Student: The target is a bacterial 2Fe-2S ferredoxin. Its site spans a strand surface, neighbouring loops and the N-terminal stretch.

Target sequence: MLIQNESPYLAHVFICTNDRKGERKSCADGDSQLLKAKLKEAVDAKGWKGKVRVSTSGCLGVCGEGPNVMIYPQKLWFSGVTPDDVDEILSTIERLMSEA

Starting minibinder: GILINIRIFIEDDDDDGRYFVTVIIDPGNAPADVFVYENATFDEVIEIFESLRDKYANDLGRLTVHFADRGEAYVYTNFDDAIERVEYVLELLN

Predicted starting complex, target first:
């Protein structure tokens, strides 16, 4: 049975992990898998499960600016994100949650 | 009216042949609406696209389909081309 629901997530984070396998720069070249792992671990550590979701996406040929992170419904886009940027992303998410 | 951009994220939910689908309806000049469909079957994923086609085909700007587990995304200007790709990709995953 197909049931449409408004998203329960105050922030839904999409991380591009596209891998062009060496053909051109891609989000995988920027350690996007490590970024994803760190973000998911941090969300779990903050106790945000059920309110914040971390998902993967594909890149649409803008991976030259990658790794890319998108946050909805807020329509935020971050480019050139590294695993070292996780704390800044978490601070942004925390602010978005307080504004929800 | 205003053209509407749609993003659809299809994630393999680890429940064998079931998908978590996120649909983002973005009118561009207003906040986006976000909808989720949990535990969708292959046929239900197609029904999501068909329902969106029925509602938005004449107002569609850009339709972006994200296949999360493949790390791929594709851009369309009509639902029928997107449905064809979704059928192909999801059959490969099965």
């Amino acid at each position: 049975m197909l049931i449409q629901n408004e998203s329960p997530y105050l922030a839904h984070v999409f991380i591009c992990t596209n891998d062009r396998k060496g053909e051109r720069k891609s989000c995988a070249d920027g350690d996007s898998q490590l970024l994803k792992a760190k973000l998911k671990e941090a969300v779990d550590a903050k106790g945000w499960k059920g309110k914040v979701r971390v998902s993967t996406s594909g890149c649409l040929g803008v991976c030259g600016e990658g790794p890319n992170v998108m946050i909805y419904p807020q329509k935020l886009w971050f480019s050139g994100v590294t695993p070292d940027d996780v704390d800044e992303i978490l601070s942004t998410i925390e602010r978005l949650m307080s504004e929800a | 009216g205003i053209l509407i951009n749609i993003r659809i994220f299809i994630e393999d939910d680890d429940d064998d042949g079931r998908y978590f689908v996120t649909v983002i309806i973005d009118p561009g000049n207003a906040p986006a609406d976000v909808f989720v469909y949990e535990n969708a079957t292959f046929d239900e994923v197609i029904e999501i696209f068909e329902s969106l086609r029925d509602k938005y085909a004449n107002d569609l700007g850009r339709l972006t389909v994200h296949f999360a587990d493949r790390g791929e995304a594709y851009v369309y200007t009509n639902f029928d081309d997107a449905i064809e790709r979704v059928e192909y990709v999801l059959e490969l995953l099965n």

Tutor: All structures and outcomes here are predicted; none of these binders has been made or tested.

Student: What does D26W+F35N+Y37L do? Binder D26 forms a salt bridge with target K75, while F35 and Y37 cover the target's L2 to E6.

Tutor: It scores far below the start, with no reliable pose. Losing the bridge and both aromatic contacts may contribute.

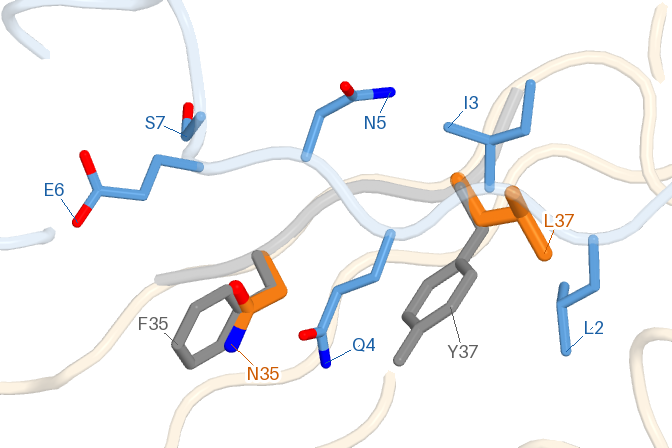
F35N+Y37L is overlaid on the earlier pose beside target L2 to S7, with old side chains gray, new ones orange and target residues blue. Each close-up shows one of several predicted models, with close polar atoms joined by dashes; the text counts only contacts that most of the models share.

Student: And V36H+Y37L+I48M? V36 pairs backbones with target N5, Y37 hydrogen-bonds to target Q4, and I48 touches target L2.

Tutor: This mutant is predicted to be damaging. Its placement is uncertain, so contacts cannot say why.

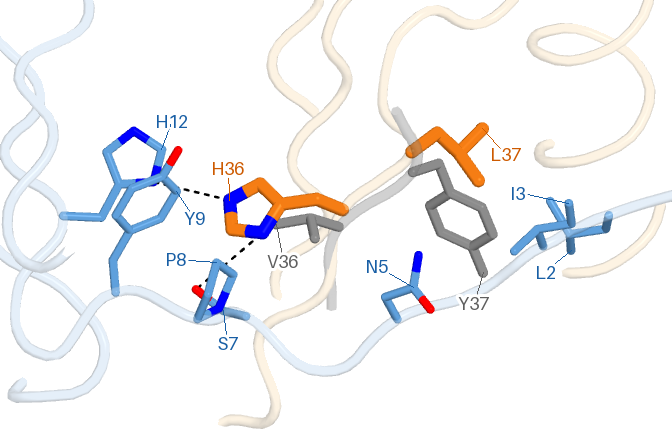
V36H+Y37L appears near target L2, N5 and P8.

Student: In F9G+V36Y+A73M, the old residues touch target F14, S57 and M70; N5, S7 and P8; and G58 and L60, respectively. What happens?

Tutor: It scores far below the start and finds no convincing pose. Glycine may leave the hydrophobic patch uncovered, though either larger residue could also interfere.

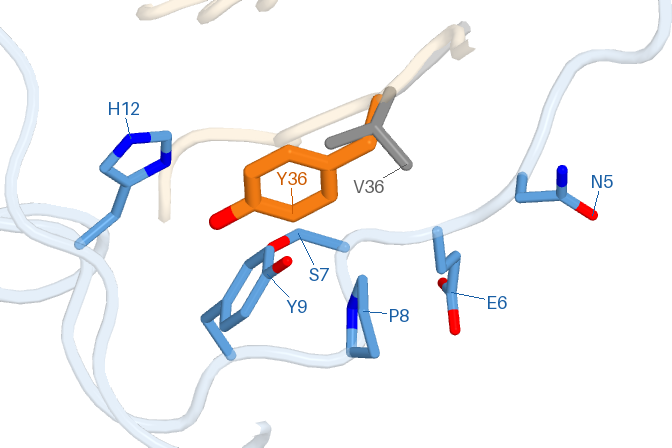
V36Y is overlaid on the earlier pose near target N5, S7 and P8.

Student: What about D16P+P31R+E44D? Only E44 has a steady partner, target L2.

Tutor: The set is predicted to be severely damaging. No dependable pose emerges; proline might distort its loop, but that is conjecture.

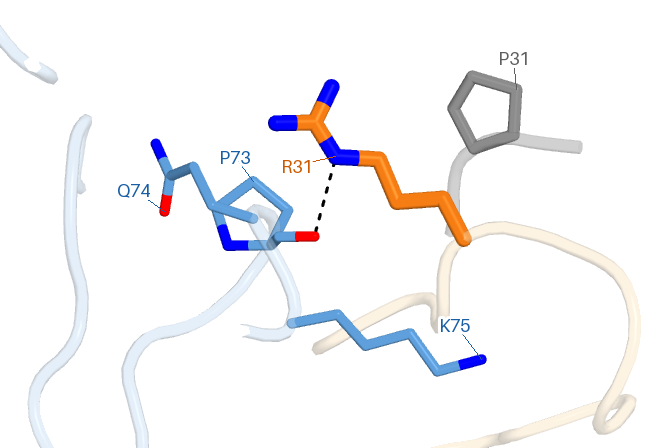
P31R is shown with target P73, Q74 and K75.

Student: And N29L+F35Y+S51R? F35 lies against target Q4, N5 and E6; the others lack steady contacts.

Tutor: It scores above the start and becomes the current lead. Y35 keeps those partners, and R51 reaches target L2. Arginine's long hydrocarbon stem may help cover that leucine, though no mutation is isolated.

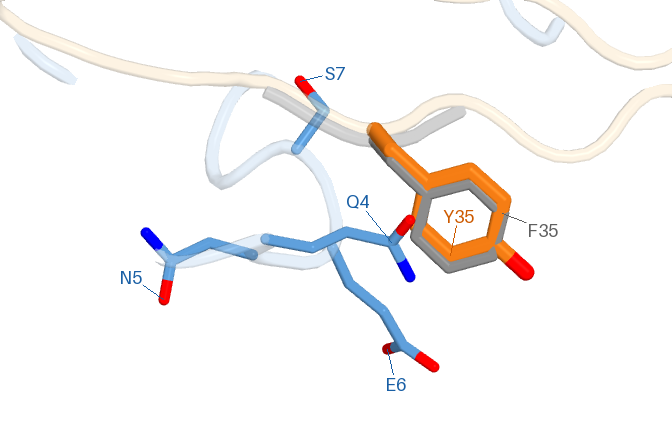
F35Y is shown beside target Q4 to S7.

Student: How does A30P fare? A30's backbone hydrogen-bonds to target K75.

Tutor: It is predicted to be tolerated, leaving the lead unchanged. Proline rests against K75 without that bond, while binder A32 gains a backbone bond to target P73, perhaps compensating.

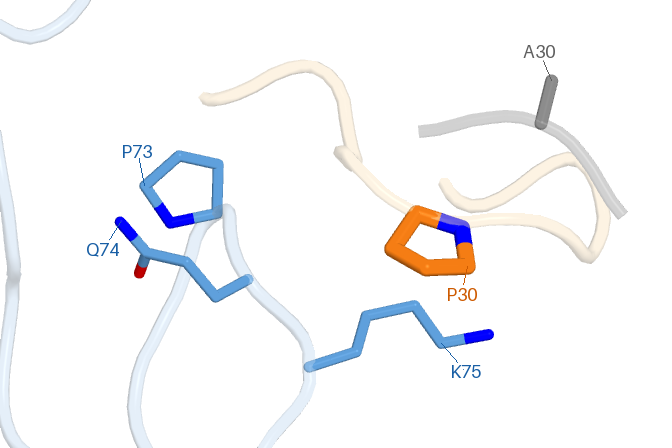
A30P appears near target P73 to K75, with the old binder overlaid on the new pose.

Student: What of R7Q+T22V+T64I? R7 hydrogen-bonds to target Y72, T22 touches target H12 and F14, and T64 has no steady contact in this lead.

Tutor: That mutant scores far below the current lead. Without a trustworthy pose, the cause stays open.

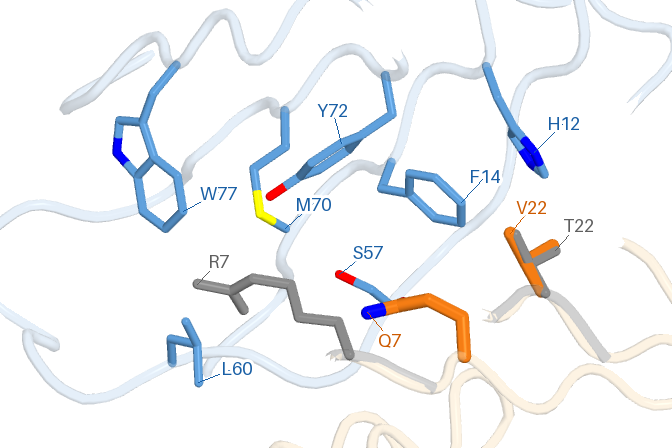
R7Q+T22V is overlaid on the earlier pose near target H12, F14 and Y72.

Student: In I24F+V34L+A73Y, I24 meets target Y72, V34 meets target S7 and P73, and A73 meets target G58. What is predicted?

Tutor: The combination is predicted to be very damaging, and its pose is unresolved. All three side chains grow, so crowding is plausible.

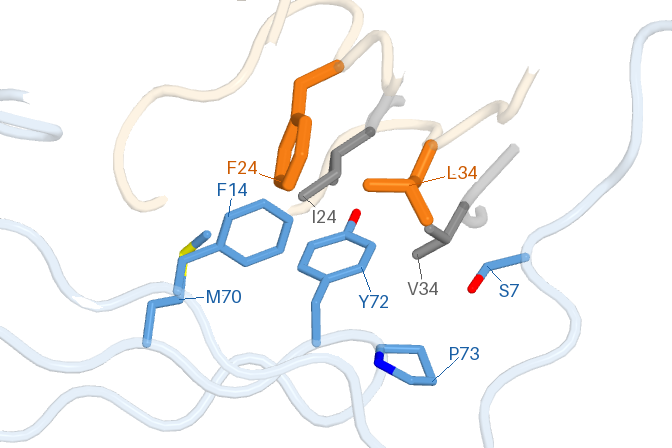
V34L+I24F appears with target S7, Y72 and P73.

Student: And R7Q+D15E+I24V? R7 and I24 both lie against target Y72; D15 has no steady partner.

Tutor: It scores level with the current lead and is not kept. Q7 still hydrogen-bonds to Y72 but loses the packing, which V24 retains. New backbone bonds to target P73 and T56 may offset that loss.

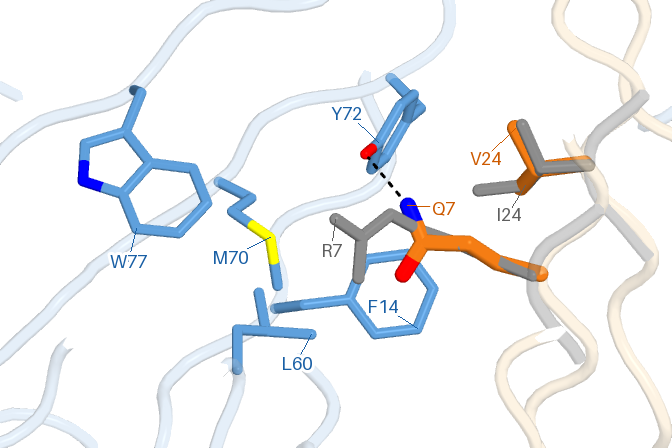
R7Q+I24V is shown around target Y72 and W77.

Student: How about I24V+E44D+V86A? I24 touches target Y72, E44 hydrogen-bonds to the backbone of target M1 and L2, and V86 lacks a steady contact.

Tutor: This one is predicted to be advantageous and becomes the lead. V24 stays on Y72, and D44 touches L2 without those bonds. Binder F9, A32 and H66 gain contacts with target Y72, P73 and M70, respectively, suggesting a closer fit that no single mutation can claim.

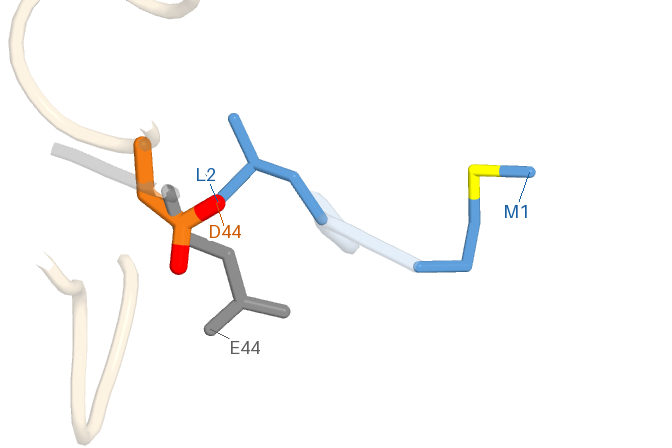
E44D is shown beside target M1 and L2.

Student: What does R7N+I8V+A30E do? R7 contacts target Y72 and W77, A30's backbone bonds to target K75, and I8 has no steady partner.

Tutor: It scores below the current lead. N7 and E30 only graze Y72 and K75, and binder F9 and H66 lose target M70. Asparagine may be too short to replace arginine.

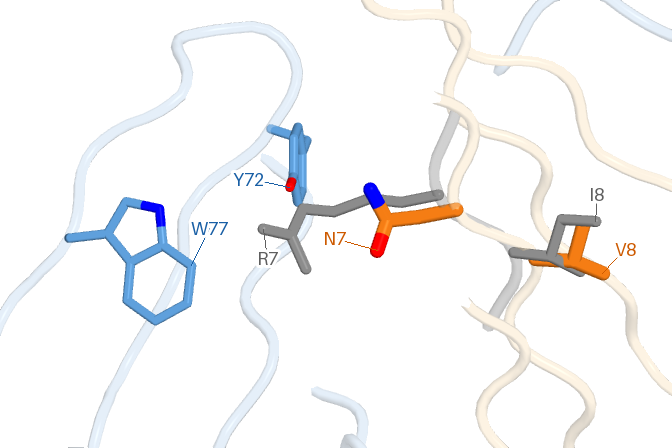
R7N+I8V appears near target Y72 and W77.

Student: And F49I+G61V+L63I, where none of the old residues steadily touches the target?

Tutor: These are predicted to be tolerated, but are not carried forward. The new residues make no steady contact either. Binder H66 and A68 lose target M70 and S57, so those contacts seem dispensable.

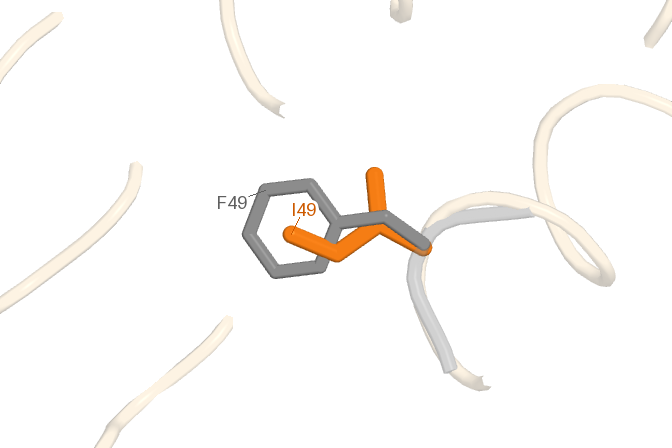
F49I is shown with no target residue close enough to draw.

Student: What about P31R alone? P31 just brushes target P73 and K75.

Tutor: It scores above the current lead and replaces it, despite belonging to an earlier damaging set. R31 only skims target P73 to K75, so contacts do not explain the gain.

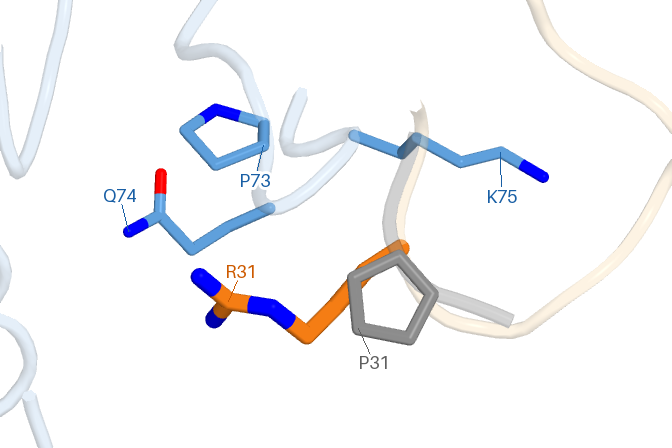
P31R appears beside target P73, Q74 and K75.

Student: Consider E11D+V34M+E47W. E11 forms a salt bridge with target R53 and a hydrogen bond with S55; V34 meets target S7 and P73, and E47 meets target L2.

Tutor: Together they are predicted to be damaging. D11 loses both bonds, probably through shorter reach. M34 keeps its backbone pairing with S7, and W47 touches L2 while binder R51 loses it, so blame may be shared.

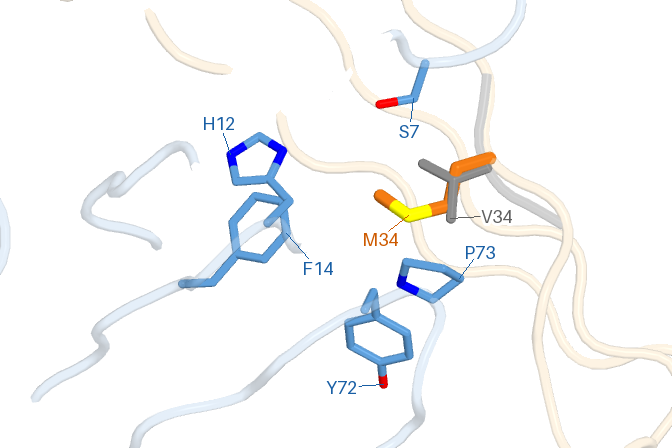
V34M is shown near target S7, Y72 and P73.

Student: And V36H+Y37L+L93Q? V36 contacts target N5 and S7, Y37 covers target L2 to Q4, and L93 grazes target K21.

Tutor: The mutant scores far below the current lead. H36 keeps the backbone pairing and Q93 has no steady partner, but L37 retains only L2, losing the Q4 hydrogen bond. Every Y37L mutant fares poorly, which suggests the tyrosine matters, although it never changes alone.

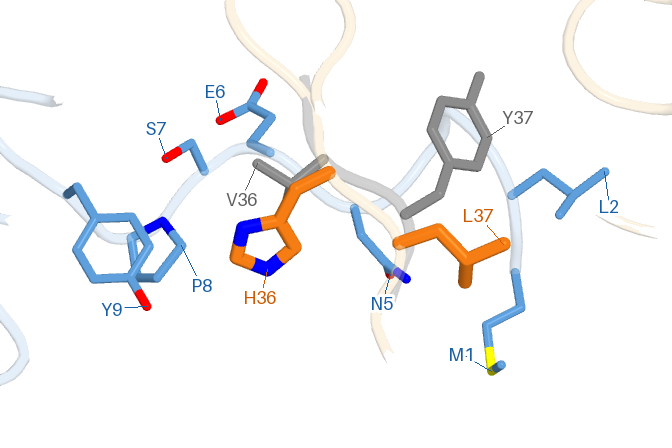
V36H+Y37L appears with target L2, N5 and P8.

Student: What happens with Y19R? Y19 makes no steady target contact.

Tutor: It is predicted to be severely damaging. R19 makes none either, yet the pose shifts: binder R7, F9 and Y37 lose packing against target Y72, M70 and I3, respectively, despite new contacts elsewhere. The tyrosine may support the binder's own fold.

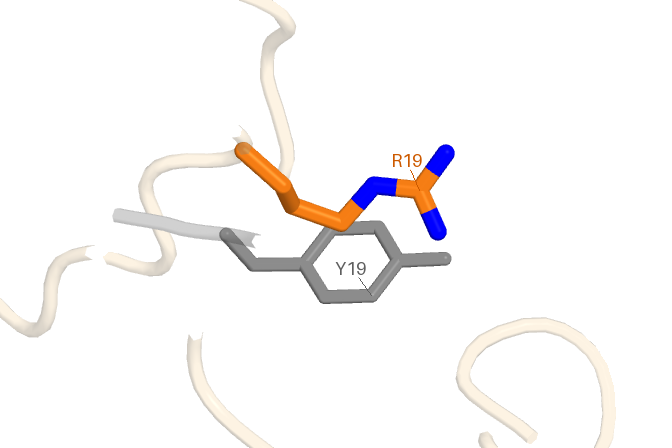
Y19R is shown with no target residue within drawing range.

Student: How does R18H+A30P+F42S fare? A30 lightly brushes target P73 to K75; the others have no steady contacts.

Tutor: Predicted to be advantageous, it becomes the current lead. P30 brushes the same residues, and H18 and S42 gain no steady partner, leaving the benefit unexplained.

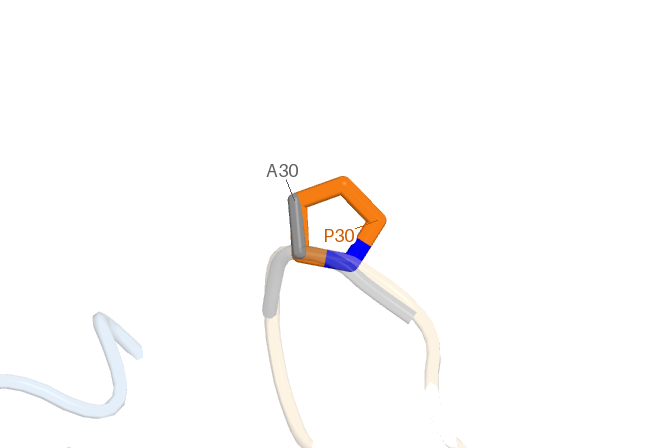
A30P is shown with no target residue near enough to draw.

Student: And R7Q+R31G+Y76F? R7 lies against target Y72 and W77, R31 skims target P73 to K75, and Y76 lacks a steady contact.

Tutor: It scores far below the current lead. Q7 keeps only the Y72 hydrogen bond, G31 makes glancing contact, and F76 has no steady partner. Binder F9 loses target M70 and Y72, and binder A73 loses its backbone bond to target C59. R7Q appears in a tolerated mutant earlier, so its companions or the changed background may be responsible.

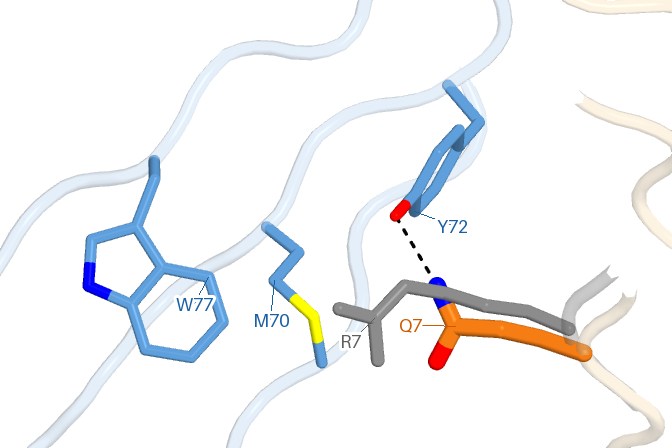
R7Q appears beside target M70, Y72 and W77.

Student: Which design is best overall?

Tutor: The one carrying N29L+F35Y+S51R, I24V+E44D+V86A, P31R and R18H+A30P+F42S. It scores far above the start, with a confidently predicted interface.

Final sequence: GILINIRIFIEDDDDDGHYFVTVVIDPGLPRADVYVYENATSDDVIEIFERLRDKYANDLGRLTVHFADRGEAYVYTNFDDAIERAEYVLELLN

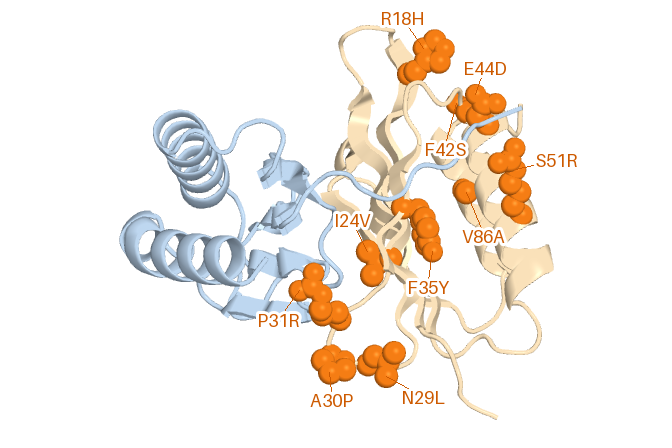
The final complex shows the target in pale blue, the binder in pale orange and side chains that differ from the start as orange spheres.

Student: What does this target want from a binder?

Tutor: The predictions favor a sheet that pairs backbones with the target on both sides: binder V34 and V36 with target S7 and N5, and binder G71 and A73 with target C59. Between them, aromatic F9 covers target F14, M70 and Y72, helped by the binder's compact T22 and V24. Binder aromatics at 35 and 37 follow the target's N-terminal stretch, while binder D44, I48 and R51 gather around target L2.

Around that core, they favor polar side chains with enough reach: binder R7 to target Y72 and W77, and the acidic E11, D26 and E72 to target R53, K75 and R20, respectively. They also favor R31 and Y19, although neither makes firm contact. They disfavor arginine at 19 and, on evidence from combined mutations only, removing the rings at 9 or 37, shortening E11, or enlarging 34, 36 or 73.